Mutations in a minibinder against pyridoxal phosphate homeostasis protein

The target was pyridoxal phosphate homeostasis protein.

Target sequence: MTERISKSAEETTLEDIKLNYTAIKQNIAEAMDKAGRCDTVRIMAVTKTVPCEKINYAESLGIDLLGENRVQEFLGKYENYSEKSEIHFIGGLQKNKVKYIIDKVSMIHSVDSVELAAEIDRRAGSHGLVKDILLEINIGGEESKGGIAPSELIETAKAVSGLENVRIRGLMTIPPVNCDEKYFASMQELFENSKQKYSFLSGMDTLSMGMSGDYATAVKYGSTLVRIGSGLFGYRNYSKI

Starting binder sequence: VSEERGLSPRELRRLRKARREAGLGGDEENERWYEEIKNEPSDDPHHPNSPWTPEQIAEYDRTD

This is the structural model for those sequences.
């Protein structure tokens, strides 16, 4: 199982980041072995609230996949990132902010409506791009959260597949607090059944789930991409305003 | 068709960086976007003027 995060972001040194990354790689390899998996799991560094020095250090260790949550923060930071890094947008994305990022990120994980997909399509088209997206699933059924209800995935995906400048690459979820592993199992079933039953989804190759506290469990249930913030950079203390 | 059309994000970032280091123009639309977003409400959930509800902020802080 994953280790508990014991240091705050302020306390986390560059050497800590190196040790954390080494442990994450080892834990993922062990989870894959236990699950009989021989494919790959991508490790995304989640960069919200992280200063560029620490991000650049993580990149020097071999991390080449970054996830951004906030458009304005991202725009102030990304010119300092390695040119080799692939950048995804993983936070809630308002339609009016798509224009600021469409030419700067290679994948958007947080697509939870046809209307948002349509705006991504329009902006990608104006740049001559086909934008890779993941559909965000509200796997826990929490009414206060975004995400597509599992029962509405296929109807939503059909509408989105008609857009010429987006491509559905898979699914993303942020499960409930203190996630029961049943939610990862449900996402795996949804992902595999969708690919098997619907030819227009058979090419999906990305299941984005698992964060610092539960990525080993997510790997057990077929995650292809884990999103690690505090597990690399230390826990965030928002109570100190 | 503009020089930027159809470039991947990495290719485009590399192109714009090269232009900037050489002192060449051509980034005017991108520079306009940077100026425009400064006048929009902050998307930092903890900013004093944030439109986010306490529930939305709690969800943001909970995610990794």
């Amino acid at each position: 199982m994953t280790e508990r995060i014991s240091k705050s972001a302020e306390e986390t040194t560059l050497e800590d980041i190196k040790l954390n990354y080494t442990a994450i790689k080892q834990n993922i390899a062990e989870a894959m072995d236990k699950a009989g998996r021989c494919d790959t799991v991508r490790i995304m560094a989640v960069t919200k609230t992280v200063p560029c020095e620490k991000i650049n250090y993580a990149e020097s260790l071999g991390i080449d996949l970054l996830g951004e949550n906030r458009v304005q923060e991202f725009l102030g930071k990304y010119e300092n990132y390695s040119e080799k890094s692939e950048i995804h947008f993983i936070g809630g994305l308002q339609k009016n902010k798509v224009k600021y990022i469409i030419d700067k990120v290679s994948m958007i994980h947080s697509v939870d409506s046809v209307e948002l997909a349509a705006e991504i399509d329009r902006r990608a088209g104006s740049h001559g791009l086909v934008k890779d997206i993941l559909l965000e699933i509200n796997i826990g059924g929490e009414e206060s959260k975004g995400g597509i209800a599992p029962s509405e995935l296929i109807e939503t995906a059909k509408a989105v597949s008609g857009l010429e400048n987006v491509r559905i690459r898979g699914l993303m979820t942020i499960p409930p607090v203190n996630c029961d592993e049943k939610y990862f199992a449900s996402m795996q079933e949804l992902f595999e059944n969708s690919k098997q039953k619907y030819s227009f989804l058979s090419g999906m190759d990305t299941l984005s789930m698992g964060m610092s506290g539960d990525y080993a469990t997510a790997v057990k249930y077929g995650s292809t991409l884990v999103r690690i913030g505090s597990g690399l950079f230390g826990y965030r203390n928002y109570s100190k305003i | 068709v503009s020089e930027e059309r159809g470039l991947s994000p990495r290719e485009l970032r590399r192109l714009r960086k090269a232009r900037r280091e050489a002192g060449l123009g051509g980034d005017e639309e991108n520079e306009r976007w940077y100026e425009e977003i400064k006048n929009e409400p902050s998307d930092d959930p903890h900013h004093p003027n944030s439109p986010w509800t306490p529930e939305q902020i709690a969800e943001y802080d909970r995610t990794d």

All structures and binding outcomes described here were computational estimates, and none was measured.

The first trial, R13S, shortened a first-helix arginine that hydrogen-bonded to the backbone of target Tyr78, Tyr81 and Ser82. What it produced was far weaker predicted binding. The variant could not be placed reliably on the target, probably because serine lacked the reach to make those bonds.

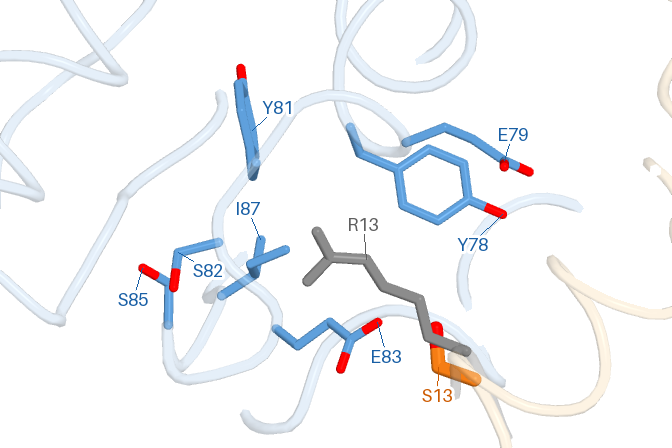
R13S laid onto the earlier pose near target Tyr78, Tyr81 and Ser82, with the old side chain gray, the new one orange and target residues blue. Only one of the repeated predictions is pictured each time, with dashes for its possible hydrogen bonds; the text counts only contacts that most of the models share.

The second trial, I37L, changed a second-helix residue resting against target Val71, Gln72, Leu75 and Tyr100. Checked in silico, it looked like a wash. Leucine lost Val71 and a backbone hydrogen bond to Gln72 but kept the other packing, which apparently sufficed.

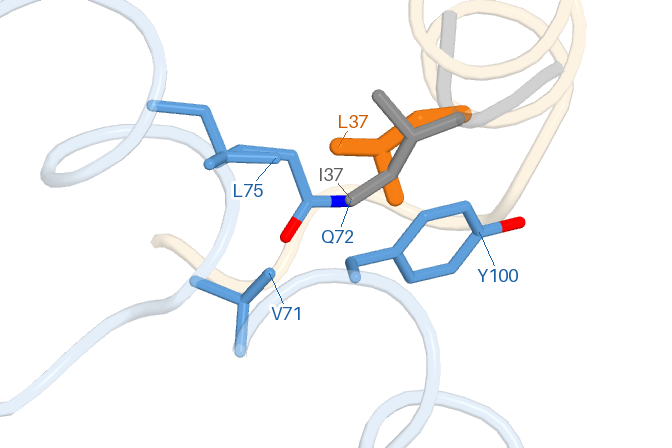
I37L with target Val71, Gln72, Leu75 and Tyr100.

The third trial paired R5E with W33E. Binder Arg5 had hydrogen-bonded to the backbone of target Gly125 and Ser126, while binder Trp33 lay against target Lys99 and Tyr100. With the binder so modified, predicted affinity fell sharply. No dependable complex emerged. Glutamate could replace neither arginine's hydrogen-bond donors nor tryptophan's nonpolar surface, so either mutation might have been responsible.

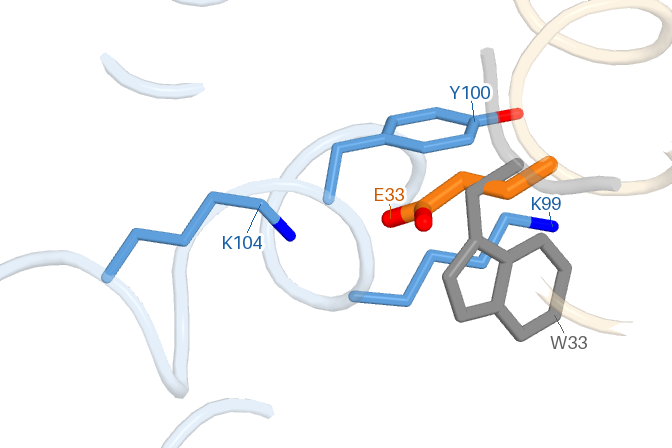
W33E with target Lys99, Tyr100 and Lys104.

The fourth trial, E36W, replaced a second-helix glutamate that formed a salt bridge with target Lys99 and touched Tyr100. What it produced was weaker modelled binding. Tryptophan only grazed Tyr100, so its bulk seemingly offered little in exchange for the charge pair.

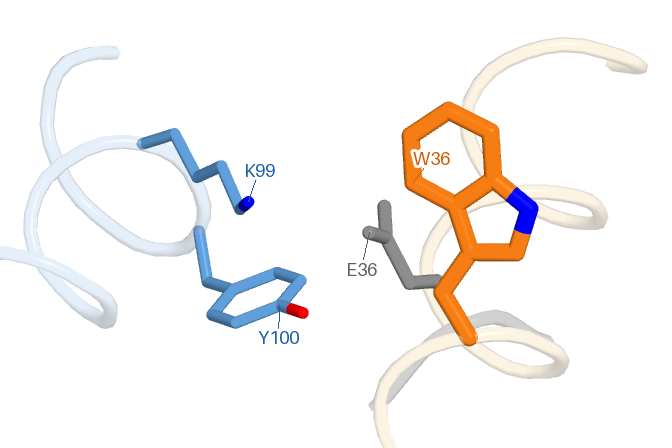
E36W with target Lys99 and Tyr100.

The fifth trial combined R5H, at the arginine bonded to target Gly125 and Ser126, with T63D, at a tail residue contacting target Lys48 and Ile174. In silico, the pair made little difference. Binder His5 lacked the arginine's hydrogen bonds, while binder Asp63 traded a side-chain bond to Lys48 for a salt bridge with target Arg227. Gains and losses may have cancelled.

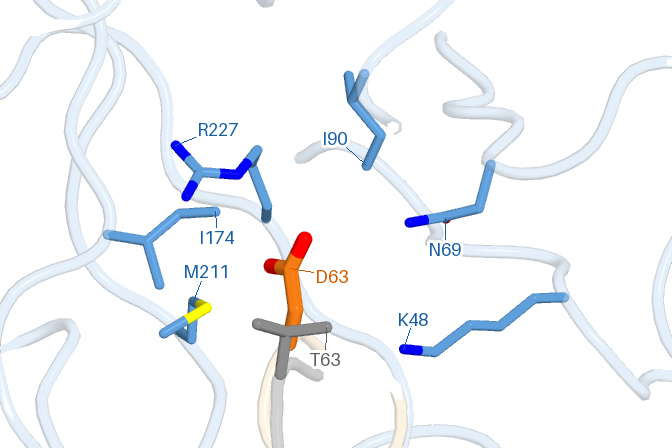
T63D with target Lys48, Ile174, Met211 and Arg227.

The sixth trial, R5K, changed that same loop arginine alone. Predicted affinity held steady. Lysine still lay against target His127 and Gly128 without bonding to Gly125 or Ser126, suggesting that those hydrogen bonds were dispensable.

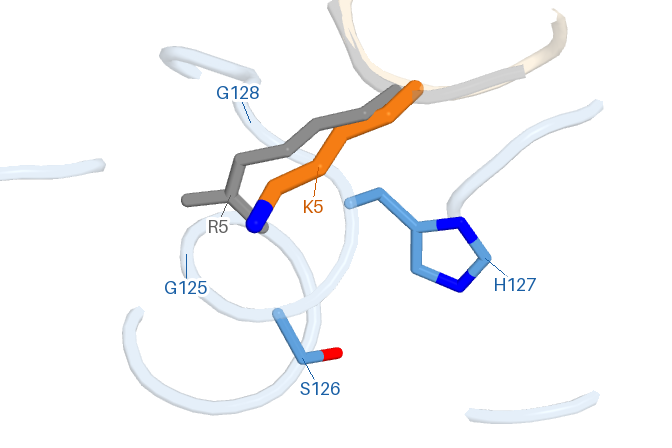
R5K with target Gly125, Ser126, His127 and Gly128.

The seventh trial, P41N, altered a loop proline whose backbone hydrogen-bonded to target Gln72. What resulted was essentially unaltered predicted binding. Asparagine made no lasting contact, so the bond either mattered little or was offset by shifts elsewhere. The starting sequence remained the best design so far.

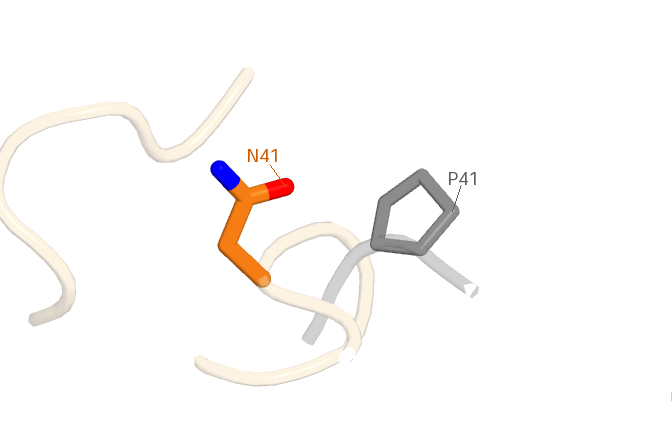
P41N, with no target residue near enough to be drawn.

The eighth trial joined L12Y with D64W. Binder Leu12 touched target Asp103, and the binder's terminal Asp64 hydrogen-bonded to target Ser212, Gly229 and Ser230 and paired with Arg236. Checked computationally, this looked like a severe downgrade. No trustworthy binding arrangement was found. A bulky indole plausibly disrupted the polar network around the aspartate, although L12Y could have contributed.

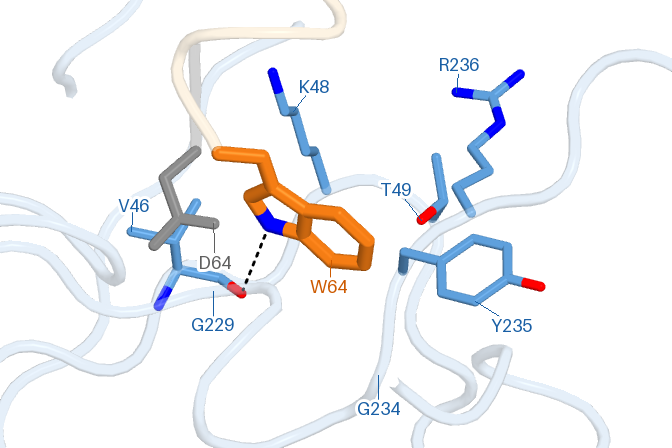
D64W with target Lys48, Gly229 and Arg236.

The ninth trial combined I37V, at the residue packed against target Leu75 and Tyr100, with D43N, at a loop aspartate that contacted target Arg70, Val71 and Gln72 and formed a salt bridge with Lys97. Through these mutations, predicted affinity rose, and the variant became the best design so far. Binder Val37 kept target Gln72 and Tyr100, while binder Asn43 merely brushed target Gln94 and Lys97. Both sites had lost contacts, which left the improvement unexplained.

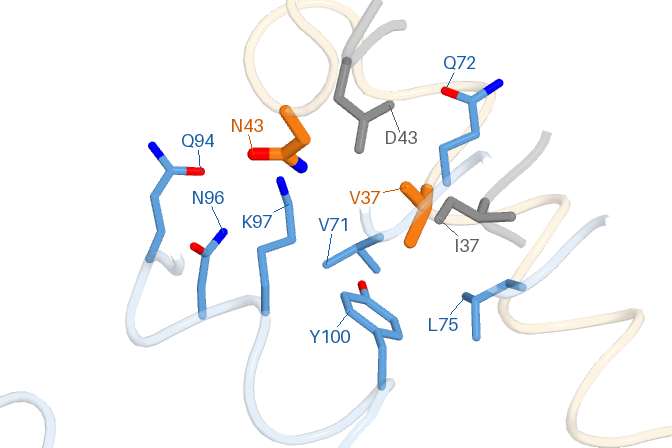
D43N and I37V near target Gln72, Gln94, Lys97 and Tyr100, with the old binder laid onto the new pose.

The tenth trial added W33L, N43D and E59R to that design. Binder Trp33 lay against target Lys99 and Tyr100, binder Asn43 was scarcely engaged, and Glu59 in the binder's third helix skimmed target Lys145. What the three produced was tighter predicted binding, and all were carried forward. Leucine kept Tyr100, the restored aspartate formed a salt bridge with target Arg70 and hydrogen bonds with Gln72, and the new arginine paired with target Glu136 and touched Ile174. Better charge matching was a likely reason, but no mutation could be credited individually.

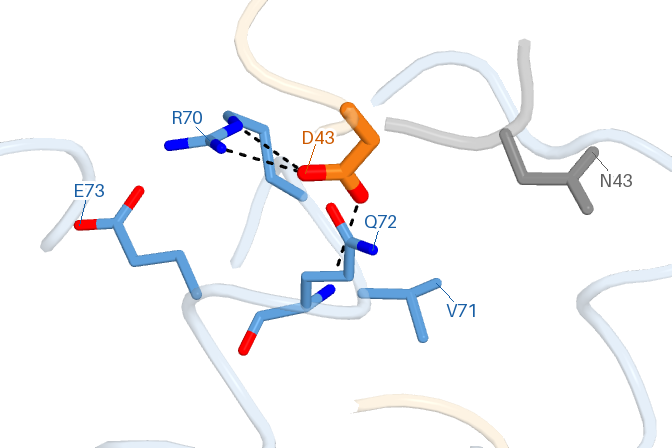
N43D near target Arg70, Val71 and Gln72, with the old binder laid onto the new pose.

The eleventh trial made E36L, P41K and S42H. Binder Glu36 engaged target Lys99 and Tyr100, while binder Pro41 bonded to target Gln72 and binder Ser42 lightly touched it. In silico, this looked like a downgrade. Leucine hardly reached Tyr100, and neither new loop residue held a contact. Loss of the Lys99 salt bridge was a plausible cause, as with E36W, though it was not isolated here.

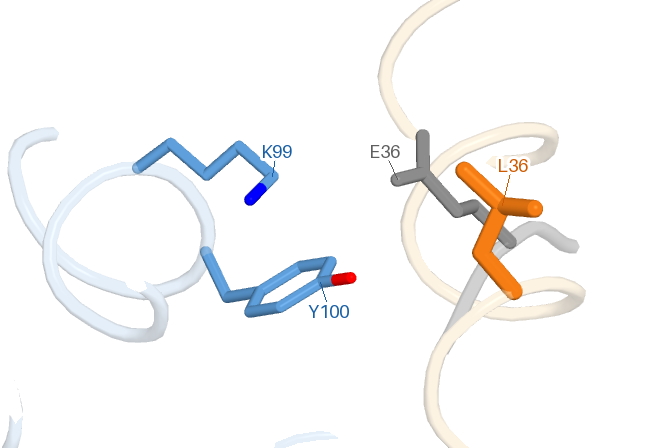
E36L with target Lys99 and Tyr100.

The twelfth trial paired R10Q with Y60F. Arg10 in the binder's first helix touched target Lys84, and Tyr60 in its third sat among target Lys48, Asn69, Arg70 and Tyr238. Computed affinity stayed about level, and neither mutation was kept. Glutamine made only glancing contacts, but phenylalanine preserved those of the tyrosine, suggesting that the ring mattered more than its hydroxyl.

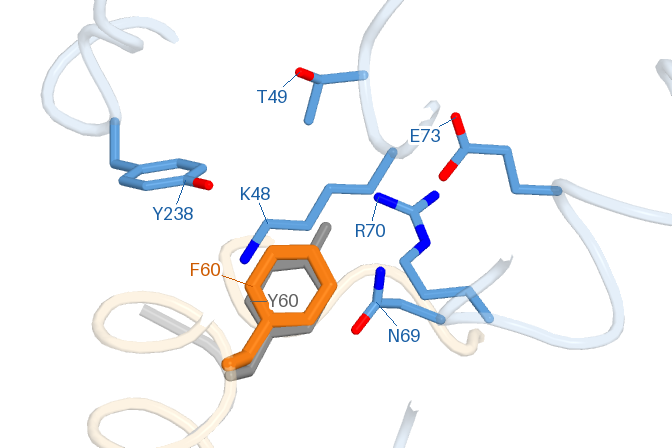
Y60F with target Lys48, Asn69, Arg70 and Tyr238.

The thirteenth trial, K38M, replaced a second-helix lysine that had no persistent contact with the target. What it produced was tighter modelled binding, making it the best design so far. Methionine settled against target Gln72 and Leu75, taking over the Leu75 contact from binder Val37. A flexible, uncharged side chain probably covered this partly nonpolar patch more readily than lysine could.

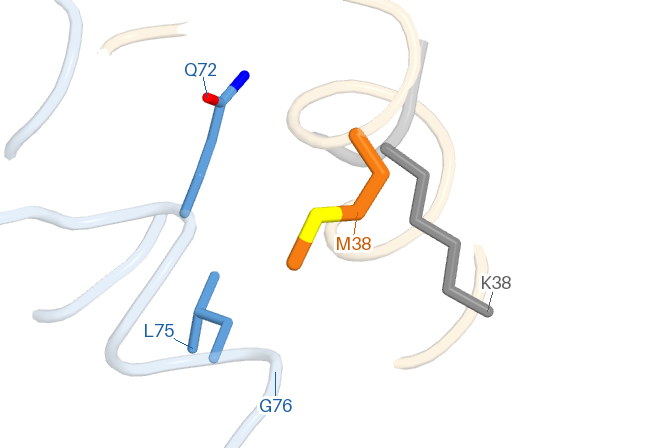
K38M with target Gln72, Leu75 and Gly76.

The fourteenth trial combined E36Y, at the partner of target Lys99, with Y60Q, at the ring lying against target Lys48, Arg70 and Tyr238. Checked in silico, it looked like a large downgrade. Binder Tyr36 touched target Tyr100 but formed no salt bridge, and binder Gln60 hydrogen-bonded to target Asn69 but lost the ring's packing. Both losses may have counted.

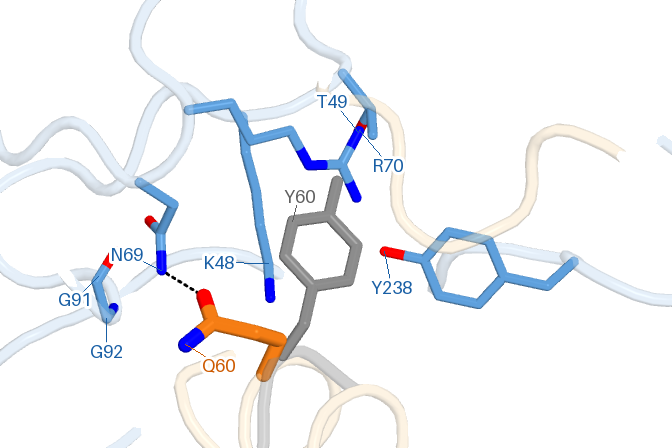
Y60Q with target Lys48, Asn69, Arg70 and Tyr238.

The fifteenth trial, D43E, lengthened the loop aspartate that paired with target Arg70 and bonded to the backbone of Val71 and Gln72. Through this mutation, predicted affinity fell. Glutamate kept the bonds to Val71 and Gln72 but left Arg70 for target Lys97. Since the charge was unchanged, the extra length probably suited this loop less well.

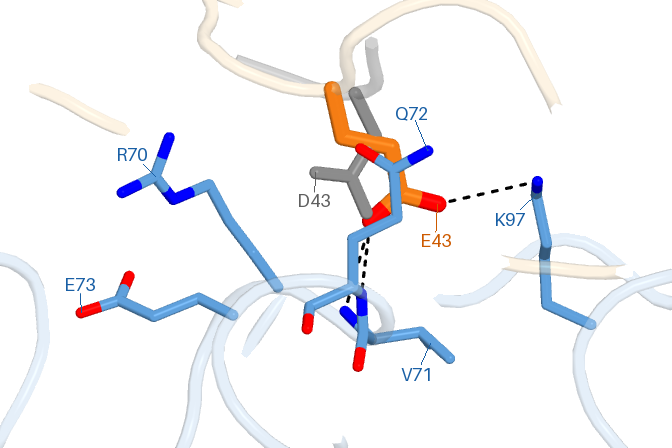
D43E with target Arg70, Val71, Gln72 and Lys97.

The sixteenth trial made R10M, M38A and D64E. Binder Arg10 touched target Glu83 and Lys84, binder Met38 covered target Gln72 and Leu75, and binder Asp64 bonded to target Ser212, Gly229 and Ser230. What followed was weaker predicted binding. The new methionine kept only Lys84, alanine lost touch with the target, and glutamate paired with target Arg236 but gave up most of the aspartate's hydrogen bonds. Lost packing and a disturbed polar network were both plausible causes.

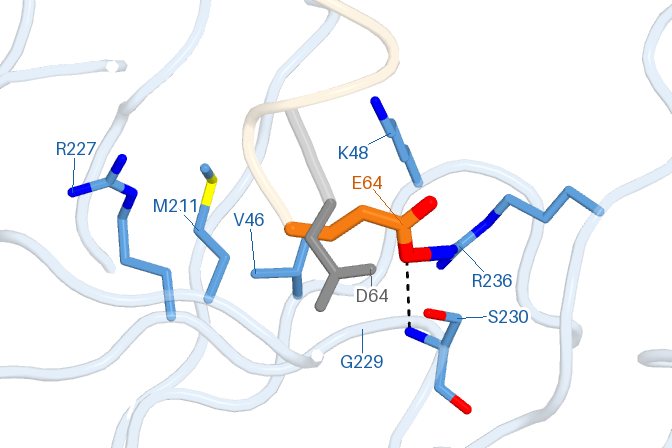
D64E with target Lys48, Gly229, Ser230 and Arg236.

The seventeenth trial made L33M, M38P and P41S. Binder Leu33 rested on target Tyr100, binder Met38 met target Gln72 and Leu75, and binder Pro41 bonded to Gln72. Checked computationally, the set looked like a steep downgrade. The new methionine and serine held no contacts, and the new proline lay against Tyr100. Lacking a backbone amide hydrogen, proline may have distorted the second helix, though its effect was not tested alone.

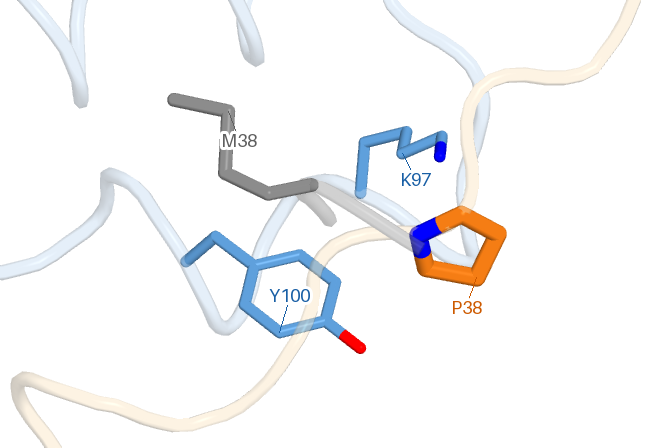
M38P near target Lys97 and Tyr100, with the old binder laid onto the new pose.

The best design overall came from the thirteenth trial. It carried W33L, I37V, K38M and E59R, with position 43 returned to aspartate. Its interface was modelled with confidence, and it was predicted to bind far better than the starting design.

Final binder sequence: VSEERGLSPRELRRLRKARREAGLGGDEENERLYEEVMNEPSDDPHHPNSPWTPEQIARYDRTD

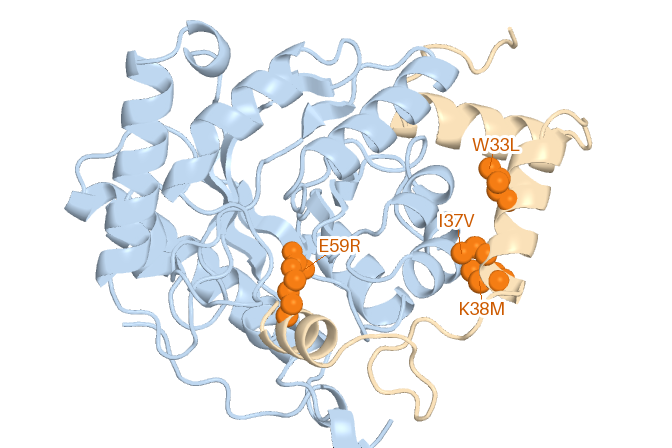
The whole final complex, with the target pale blue, the binder pale orange and the side chains that differ from the start shown as orange spheres.

Taken together, the predictions favored a binder with a long hydrogen-bond donor, Arg13, reaching the target backbone around Tyr78, and an acid, Glu36, facing target Lys99. They favored nonpolar side chains at binder positions 33, 37 and 38 over target Tyr100, Gln72 and Leu75, with Met38 the only gain traced to a single mutation. They preferred aspartate to glutamate at binder position 43, beside target Arg70, although asparagine there also appeared in an improved design. On the less direct evidence of combined mutations, they favored binder Arg59 near target Glu136, an aromatic ring at binder position 60, and a short terminal Asp64 among target Ser212, Gly229 and Ser230.

Binder position 5 tolerated lysine or histidine, and position 41 tolerated asparagine. The predictions went against serine at binder position 13, loss of the acid at 36 and a longer acid at 43. They also strongly disfavored combinations that put glutamate at 5 and 33, proline at 38, glutamine at 60 or tryptophan at 64.